# Designing a minibinder for a Paenibacillus rhodanese-like protein

The binder covers a largely helical surface of its target, a rhodanese-like domain-containing protein from Paenibacillus. Hydrophobic side chains share this patch with lysines and arginines.

Target sequence: MFIWMIILAAIFLSQLRNQWPVKGLQYISAIELRKMKNSTTLKIIDVRDASDFYEDHCTDAINIYVGRLPFVWSNHIRDGDTIVLLGTDHRSINKSARILNKKAGIKSIYAAFYQNINDPKINKRIICS

Starting binder, 65 residues: EDYYKEEIIAEQNGILIIFYQSDFSDYYIIYDPDGKKYIDPNTDNPPTKDDPVYKLFVLAGLIDD

Predicted structure:
Amino acid sequence: MFIWMIILAAIFLSQLRNQWPVKGLQYISAIELRKMKNSTTLKIIDVRDASDFYEDHCTDAINIYVGRLPFVWSNHIRDGDTIVLLGTDHRSINKSARILNKKAGIKSIYAAFYQNINDPKINKRIICS
Amino acid sequence: EDYYKEEIIAEQNGILIIFYQSDFSDYYIIYDPDGKKYIDPNTDNPPTKDDPVYKLFVLAGLIDD
């Protein structure tokens, strides 16, 4: 009985941490992103793995897998860049934001969900046009 | 969607580095040329020079030294 309570508590705490708000990160809709692209120069970073990016991606996006992000971010991001993170889930996006939030010079981080071409939840034509 | 995921992020000079996501944490798994396994739970920052795995990340091409 106590072992199961510990396991459930660990799972619950892990889920809370993965959903924990990241300072400065704002999730935006596809329409909001499109409006921002018209009024602001954006650095769009797709944090999905390379196979997902190869299959379907925004033309404007740079692919930096979340596992590589701590090592390669400085090759792509300059001081004062407005960053938009594209990913499939909160865990990967929030982790990417935490990685970048600790790096000097990044002040604004936004996020939007991106799924492969068969996912009806995100209209990539709105985001990627 | 998946709670377990792994991806190779570097494979060079006999070094293999895998980014692994579990239910509770993310970590790097590093195999050296002799096949010895290392675990690095710090996936938010590169290792510092005093970390035993630092040279492995350099040899794998993820860190310029």

All structures and outcomes here are computational predictions, untested by experiment. Each candidate is made from, and compared with, the best design so far, called the parent sequence. Mutations always belong to the binder.

## Candidate 1

Is the predicted effect of S22A with P46F on affinity enhancing, neutral or detrimental?

Result: Strongly detrimental. In the parent sequence, strand residue S22 makes a backbone hydrogen bond to target R91, and loop residue P46 rests against target P70 and F71. The candidate cannot be placed reliably, so the cause is unclear. Both mutations are dropped.

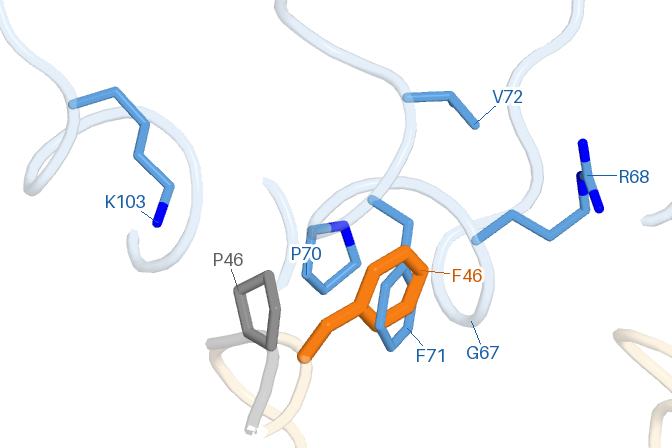
P46F overlaid on the parent pose near target P70, F71 and K103, with the old side chain gray, the new one orange and target residues blue. Here and below, any dashes link polar atoms that lie close in one sampled model; the discussion ignores those that don't recur across predictions.

## Candidate 2

Is D23S with N45D bad news for predicted binding?

Result: Yes, very bad news. Both are loop positions: D23 makes a backbone hydrogen bond to target S14, and N45 hydrogen-bonds to target K103. Aspartate should suit a neighboring lysine, so these contacts do not explain why no dependable binding mode emerges. The parent sequence stays.

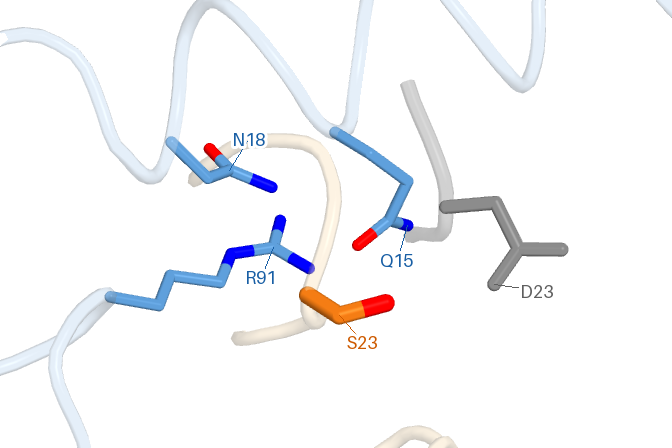
D23S overlaid on the parent pose near target Q15, N18 and R91.

## Candidate 3

For predicted binding, is D26Q with L62F better, worse or a tie?

Result: Far worse. D26, on the third strand, forms salt bridges with target R91 and K95, while loop residue L62 contacts target F71. Neutral glutamine cannot form salt bridges, which may matter, but L62F could also contribute. The candidate's placement is uncertain, and it is discarded.

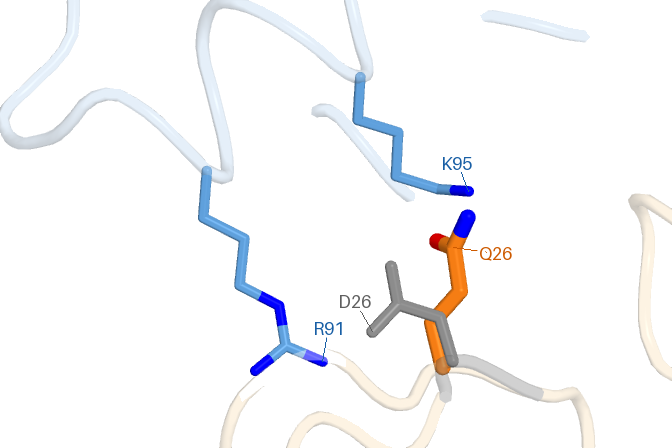
D26Q overlaid on the parent pose beside target R91 and K95.

## Candidate 4

How would you classify the predicted effect of D44E on affinity?

Result: Enhancing. Loop residue D44 pairs with target K95 and touches I99. Glutamate keeps both contacts and adds salt bridges to target R17 and R98, probably because its extra methylene reaches farther into this basic patch. Binder D23 also gains a backbone hydrogen bond to target Q15. D44E is carried forward.

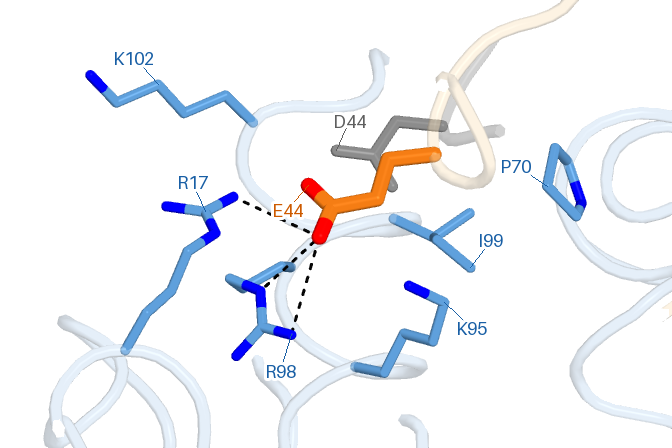
D44E among target R17, K95, R98 and I99.

## Candidate 5

Does E44Q with N45R spell trouble for predicted binding?

Result: Yes, serious trouble. E44Q removes the charge that pairs with target R17, K95 and R98. N45R puts a positive charge at a position that grazes target P70 and K103. Together they plausibly make the loop a poor match for this basic surface. No reliable complex emerges, and neither is kept.

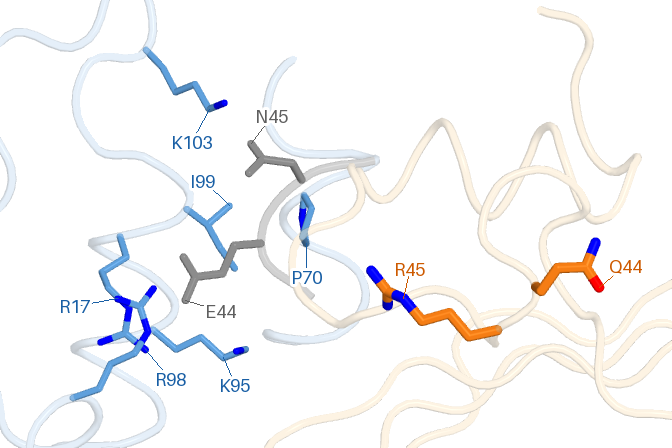
E44Q and N45R overlaid on the parent pose near target R17, K95, R98 and K103.

## Candidate 6

Which tag fits the prediction for Y3G with P46W: better, worse or tie?

Result: Worse, by a wide margin. Glycine loses the contact that loop residue Y3 makes with target R91. W46 retains proline's contacts with target P70 and F71 and hydrogen-bonds to the P70 backbone. Elsewhere, binder Q21 gains contact with R91, but E7, E44 and P47 lose packing against target D49, R98 and F71, respectively. The pair is dropped, with neither mutation singled out.

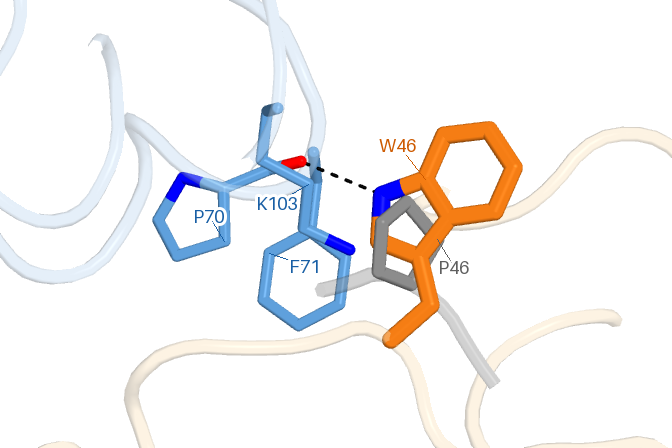
P46W beside target P70, F71 and K103.

## Candidate 7

Are Y28N and I63R together predicted to be enhancing, neutral or detrimental?

Result: Strongly detrimental. Y28, on the third strand, hydrogen-bonds to the backbone of target G67 and lies against F71. The shorter asparagine does neither, a likely cost. Loop residue R63 still touches F71, as isoleucine does, but brings charge to a hydrophobic contact. The parent sequence stays.

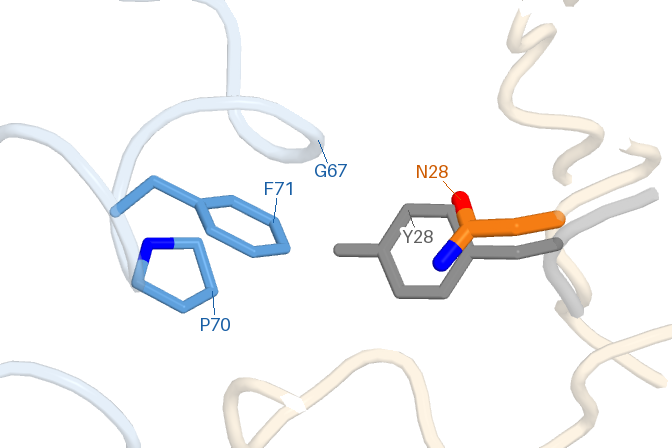
Y28N near target G67, P70 and F71.

## Candidate 8

Is Q21E with S25G bad news for the binder's predicted affinity?

Result: No, it is good news. Strand residue Q21 only brushes target Y65, R91 and S92, whereas E21 hydrogen-bonds to Y65. Position 25, on the next strand, trades a faint contact with target R91 for one with S14, and binder F24 loses a backbone hydrogen bond to S14. The firmer contact at 21 may help, though it is not tested alone. Both are carried forward.

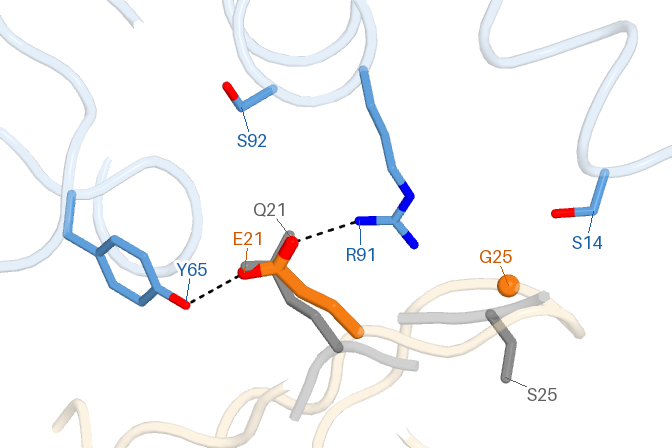
Q21E and S25G with target S14, Y65, R91 and S92.

## Candidate 9

Does F24E with P47L come out better, worse or tied in predicted binding?

Result: Much worse. These loop residues make hydrophobic contacts, F24 with target I7 and I11, and P47 with target F71. A carboxylate is a poor partner for isoleucines, making F24E a plausible culprit. The candidate has no trustworthy placement to support that idea and is set aside.

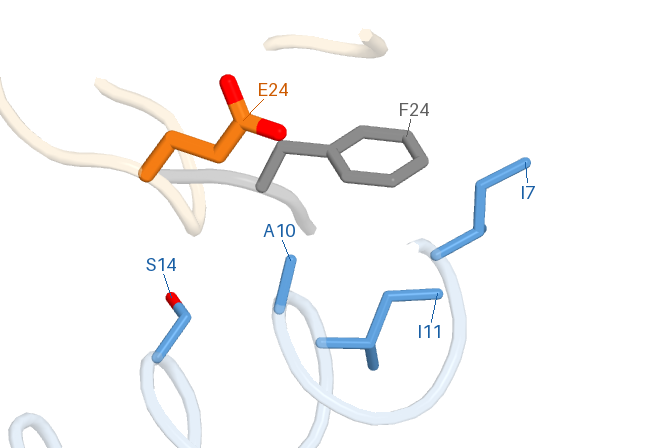
F24E overlaid on the parent pose near target I7, A10, I11 and S14.

## Candidate 10

Classify the combined effect of K5H, E21Y, Y28P and E44Y on predicted affinity.

Result: Strongly detrimental. The parent sequence uses loop residue K5 to pair with target D49, E21 to bond with Y65, Y28 to engage G67 and F71, and E44 to meet the basic patch. All these side chains change at once, and proline may also disturb the third strand. The binding mode becomes uncertain, and nothing is kept.

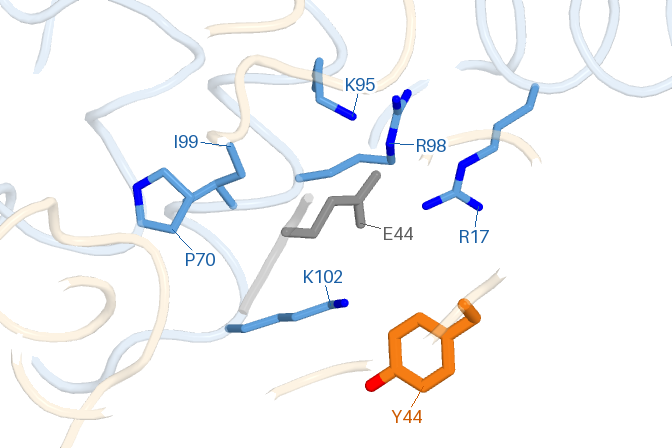
E44Y overlaid on the parent pose near target R17, K95, R98 and K102.

## Candidate 11

Is F19Q with I63T unwelcome news for predicted binding?

Result: Yes, decidedly. F19, on the second strand, lies across target Y65, G67 and K95, while I63 touches target F71. Both replacements are smaller and more polar, so they probably cover these surfaces less well. The candidate cannot be positioned with confidence and is dropped.

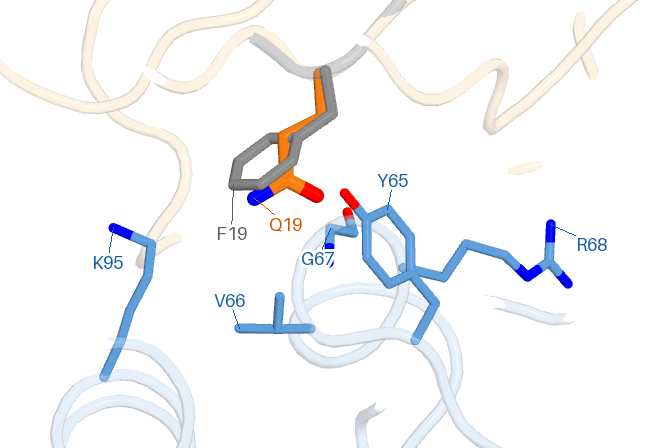
F19Q overlaid on the parent pose near target Y65, G67 and K95.

## Candidate 12

Tag the predicted binding of E44W as better, worse or tie.

Result: Tie. Glutamate's salt bridges to target R17, K95, R98 and K102 disappear. Tryptophan instead lies against R17, N18, K95 and R98 and hydrogen-bonds to S14. Binder Y27 and P41 gain contacts with target I11 and A10, while F19 loses K95. Broad packing apparently compensates for the lost charge. The parent sequence keeps E44.

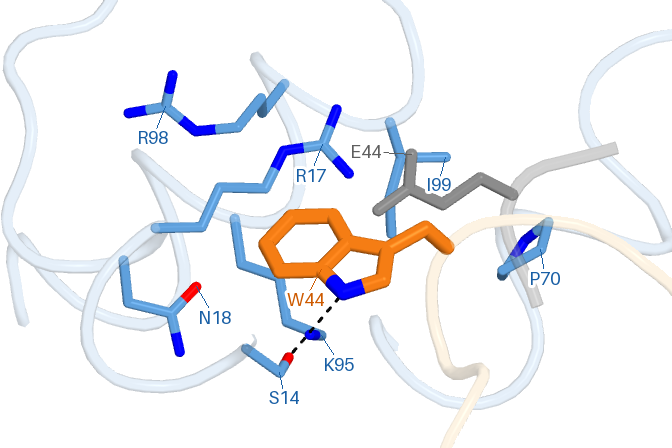
E44W among target S14, R17, N18, K95 and R98.

## Candidate 13

Are L16Q, D34N, N45D and P46W together enhancing, neutral or detrimental for predicted affinity?

Result: Enhancing. Strand position 16 and loop position 34 make no lasting target contact before or after. Where N45 only grazes the target, D45 lies against K102 and K103 and forms a salt bridge with K103. W46 keeps contact with target F71, reaches K103 and hydrogen-bonds to the P70 backbone. These gains may outweigh the loss of binder I9's backbone bond to target R68 and P47's contact with F71.

All four are carried forward. N45D and P46W appear in candidates 2 and 6 too, showing that a losing combination does not condemn each member.

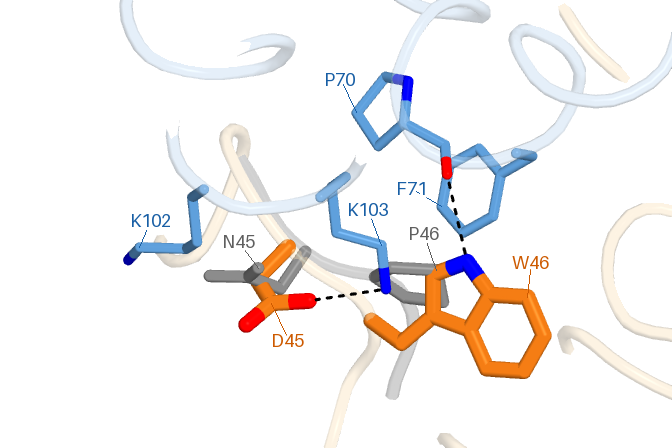
P46W and N45D beside target P70, F71, K102 and K103.

## Candidate 14

Is Q12K bad news for predicted binding?

Result: No, neither good nor bad. Position 12, on the first strand, makes no persistent target contact with either side chain, which probably explains the tolerance. Binder I9 regains its backbone hydrogen bond to target R68 without a clear benefit. Q12 stays.

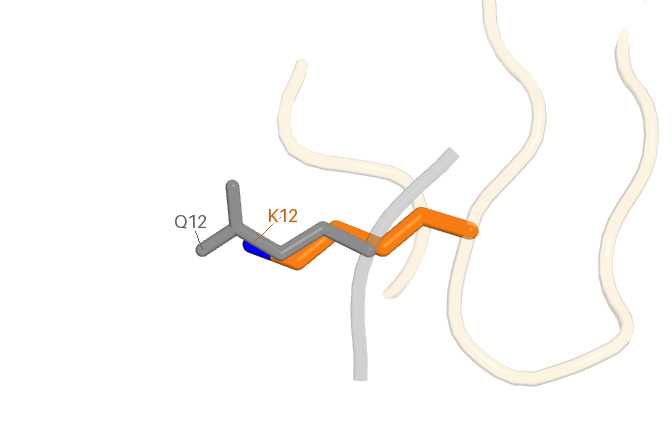
Q12K, with no target residue close enough to draw.

## Candidate 15

Better, worse or tie: what is the prediction for F19D?

Result: Far worse. The F19 ring covers target Y65, V66, G67 and K95. Aspartate is short, charged and costly to bury, and even with K95 nearby, no reliable complex forms. This lone mutation suggests that the site needs the ring's nonpolar surface. F19 stays.

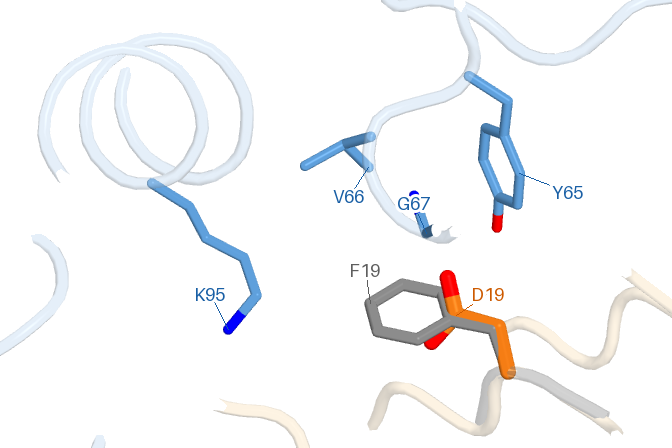
F19D overlaid on the parent pose near target Y65, V66, G67 and K95.

## Candidate 16

How would you classify the predicted effect of Q12K with P33E on affinity?

Result: Neutral. Neither strand position 12 nor loop position 33 steadily touches the target, before or after mutation. Their new charges presumably have little to act on. The parent sequence is unchanged.

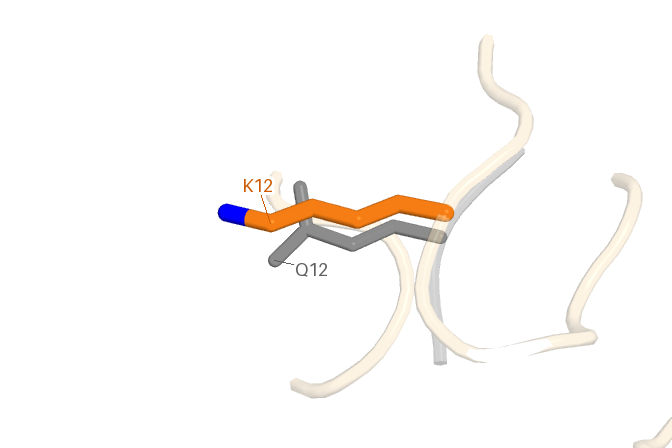
Q12K, shown without target residues because none lies close enough.

## Candidate 17

Does E6Y with E21R mean bad news for predicted binding?

Result: No, good news. Position 6, on the first strand, stays out of steady target contact. E21 hydrogen-bonds to target Y65 and pairs with R91, whereas R21 lies along R91 and hydrogen-bonds to S92. Binder F24 also gains contact with target A10. Packing and hydrogen bonding may offset the like charges of R21 and R91, though E6Y could contribute indirectly. Both are carried forward.

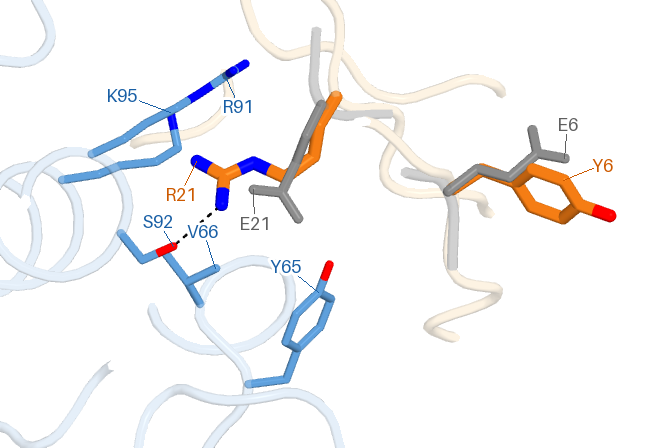
E21R and E6Y, with target Y65, R91, S92 and K95.

## Candidate 18

Is the variant with K5E, F19Y, Y28L and L62H predicted to be better, worse or tied?

Result: Much worse. K5E turns a salt bridge with target D49 into a potential repulsion. F19Y adds a hydroxyl near target Y65 and V66, Y28L removes the one that bonds to G67, and L62H puts a polar ring by F71. Any could contribute to the lack of a credible placement. None is kept.

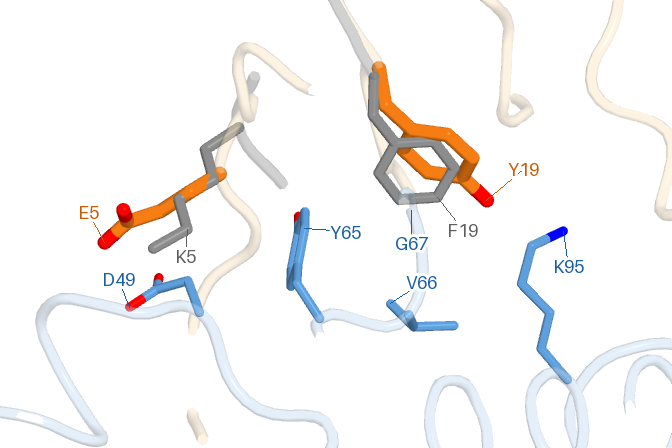
F19Y and K5E overlaid on the parent pose near target D49, Y65, V66 and G67.

## Candidate 19

Is S22P with E44R enhancing, neutral or detrimental to predicted affinity?

Result: Strongly detrimental. Proline lacks an amide hydrogen and may distort the strand where S22 makes its backbone bond to target R91. Arginine reverses the charge that pairs with target K95 and R98. Either could explain why the binder has no dependable position. Both are dropped.

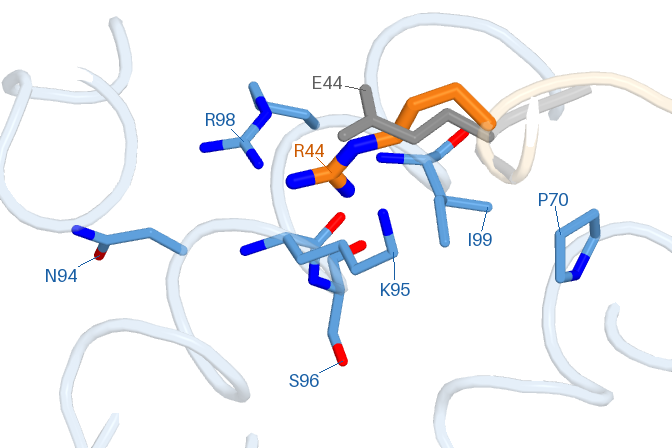
E44R overlaid on the parent pose near target K95, R98 and I99.

## What this target wants

Candidate 17 is the best design, with a confidently modelled interface and far better predicted binding than the start. It carries E6Y, L16Q, Q21R, S25G, D34N, D44E, N45D and P46W.

Final binder: EDYYKYEIIAEQNGIQIIFYRSDFGDYYIIYDPNGKKYIDPNTEDWPTKDDPVYKLFVLAGLIDD

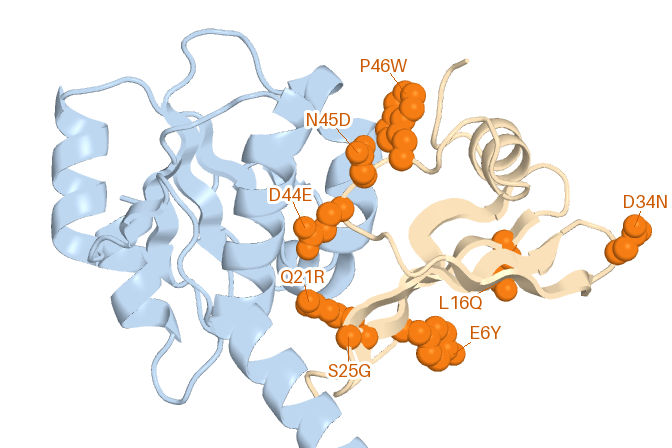
The final complex, with the target pale blue, the binder pale orange and side chains that differ from the start as orange spheres.

The predictions favor hydrophobic cover in three places. Binder I9 and F19 lie over target Y65 and G67, and F24 meets target I7, A10 and I11. Binder Y28, W46, F57, L62 and I63 gather around target F71, with Y28 and W46 also hydrogen-bonding to the target backbone.

Along the target's basic helix, the predictions favor acids: D26 for R91 and K95, E44 for K95 and R98, and D45 for K102 and K103. Glutamate beats aspartate at 44, where tryptophan does about as well. Charge is not the whole story, since position 21 accommodates arginine beside target R91. Binder K5 complements target D49, and S22 and D23 add backbone hydrogen bonds.

The clearest thing to avoid is aspartate in place of F19. Less certainly, because these mutations come in combinations, the predictions disfavor neutralizing D26, replacing Y28, making the hydrophobic contacts polar, putting proline at 22 or placing arginine at 44 or 45.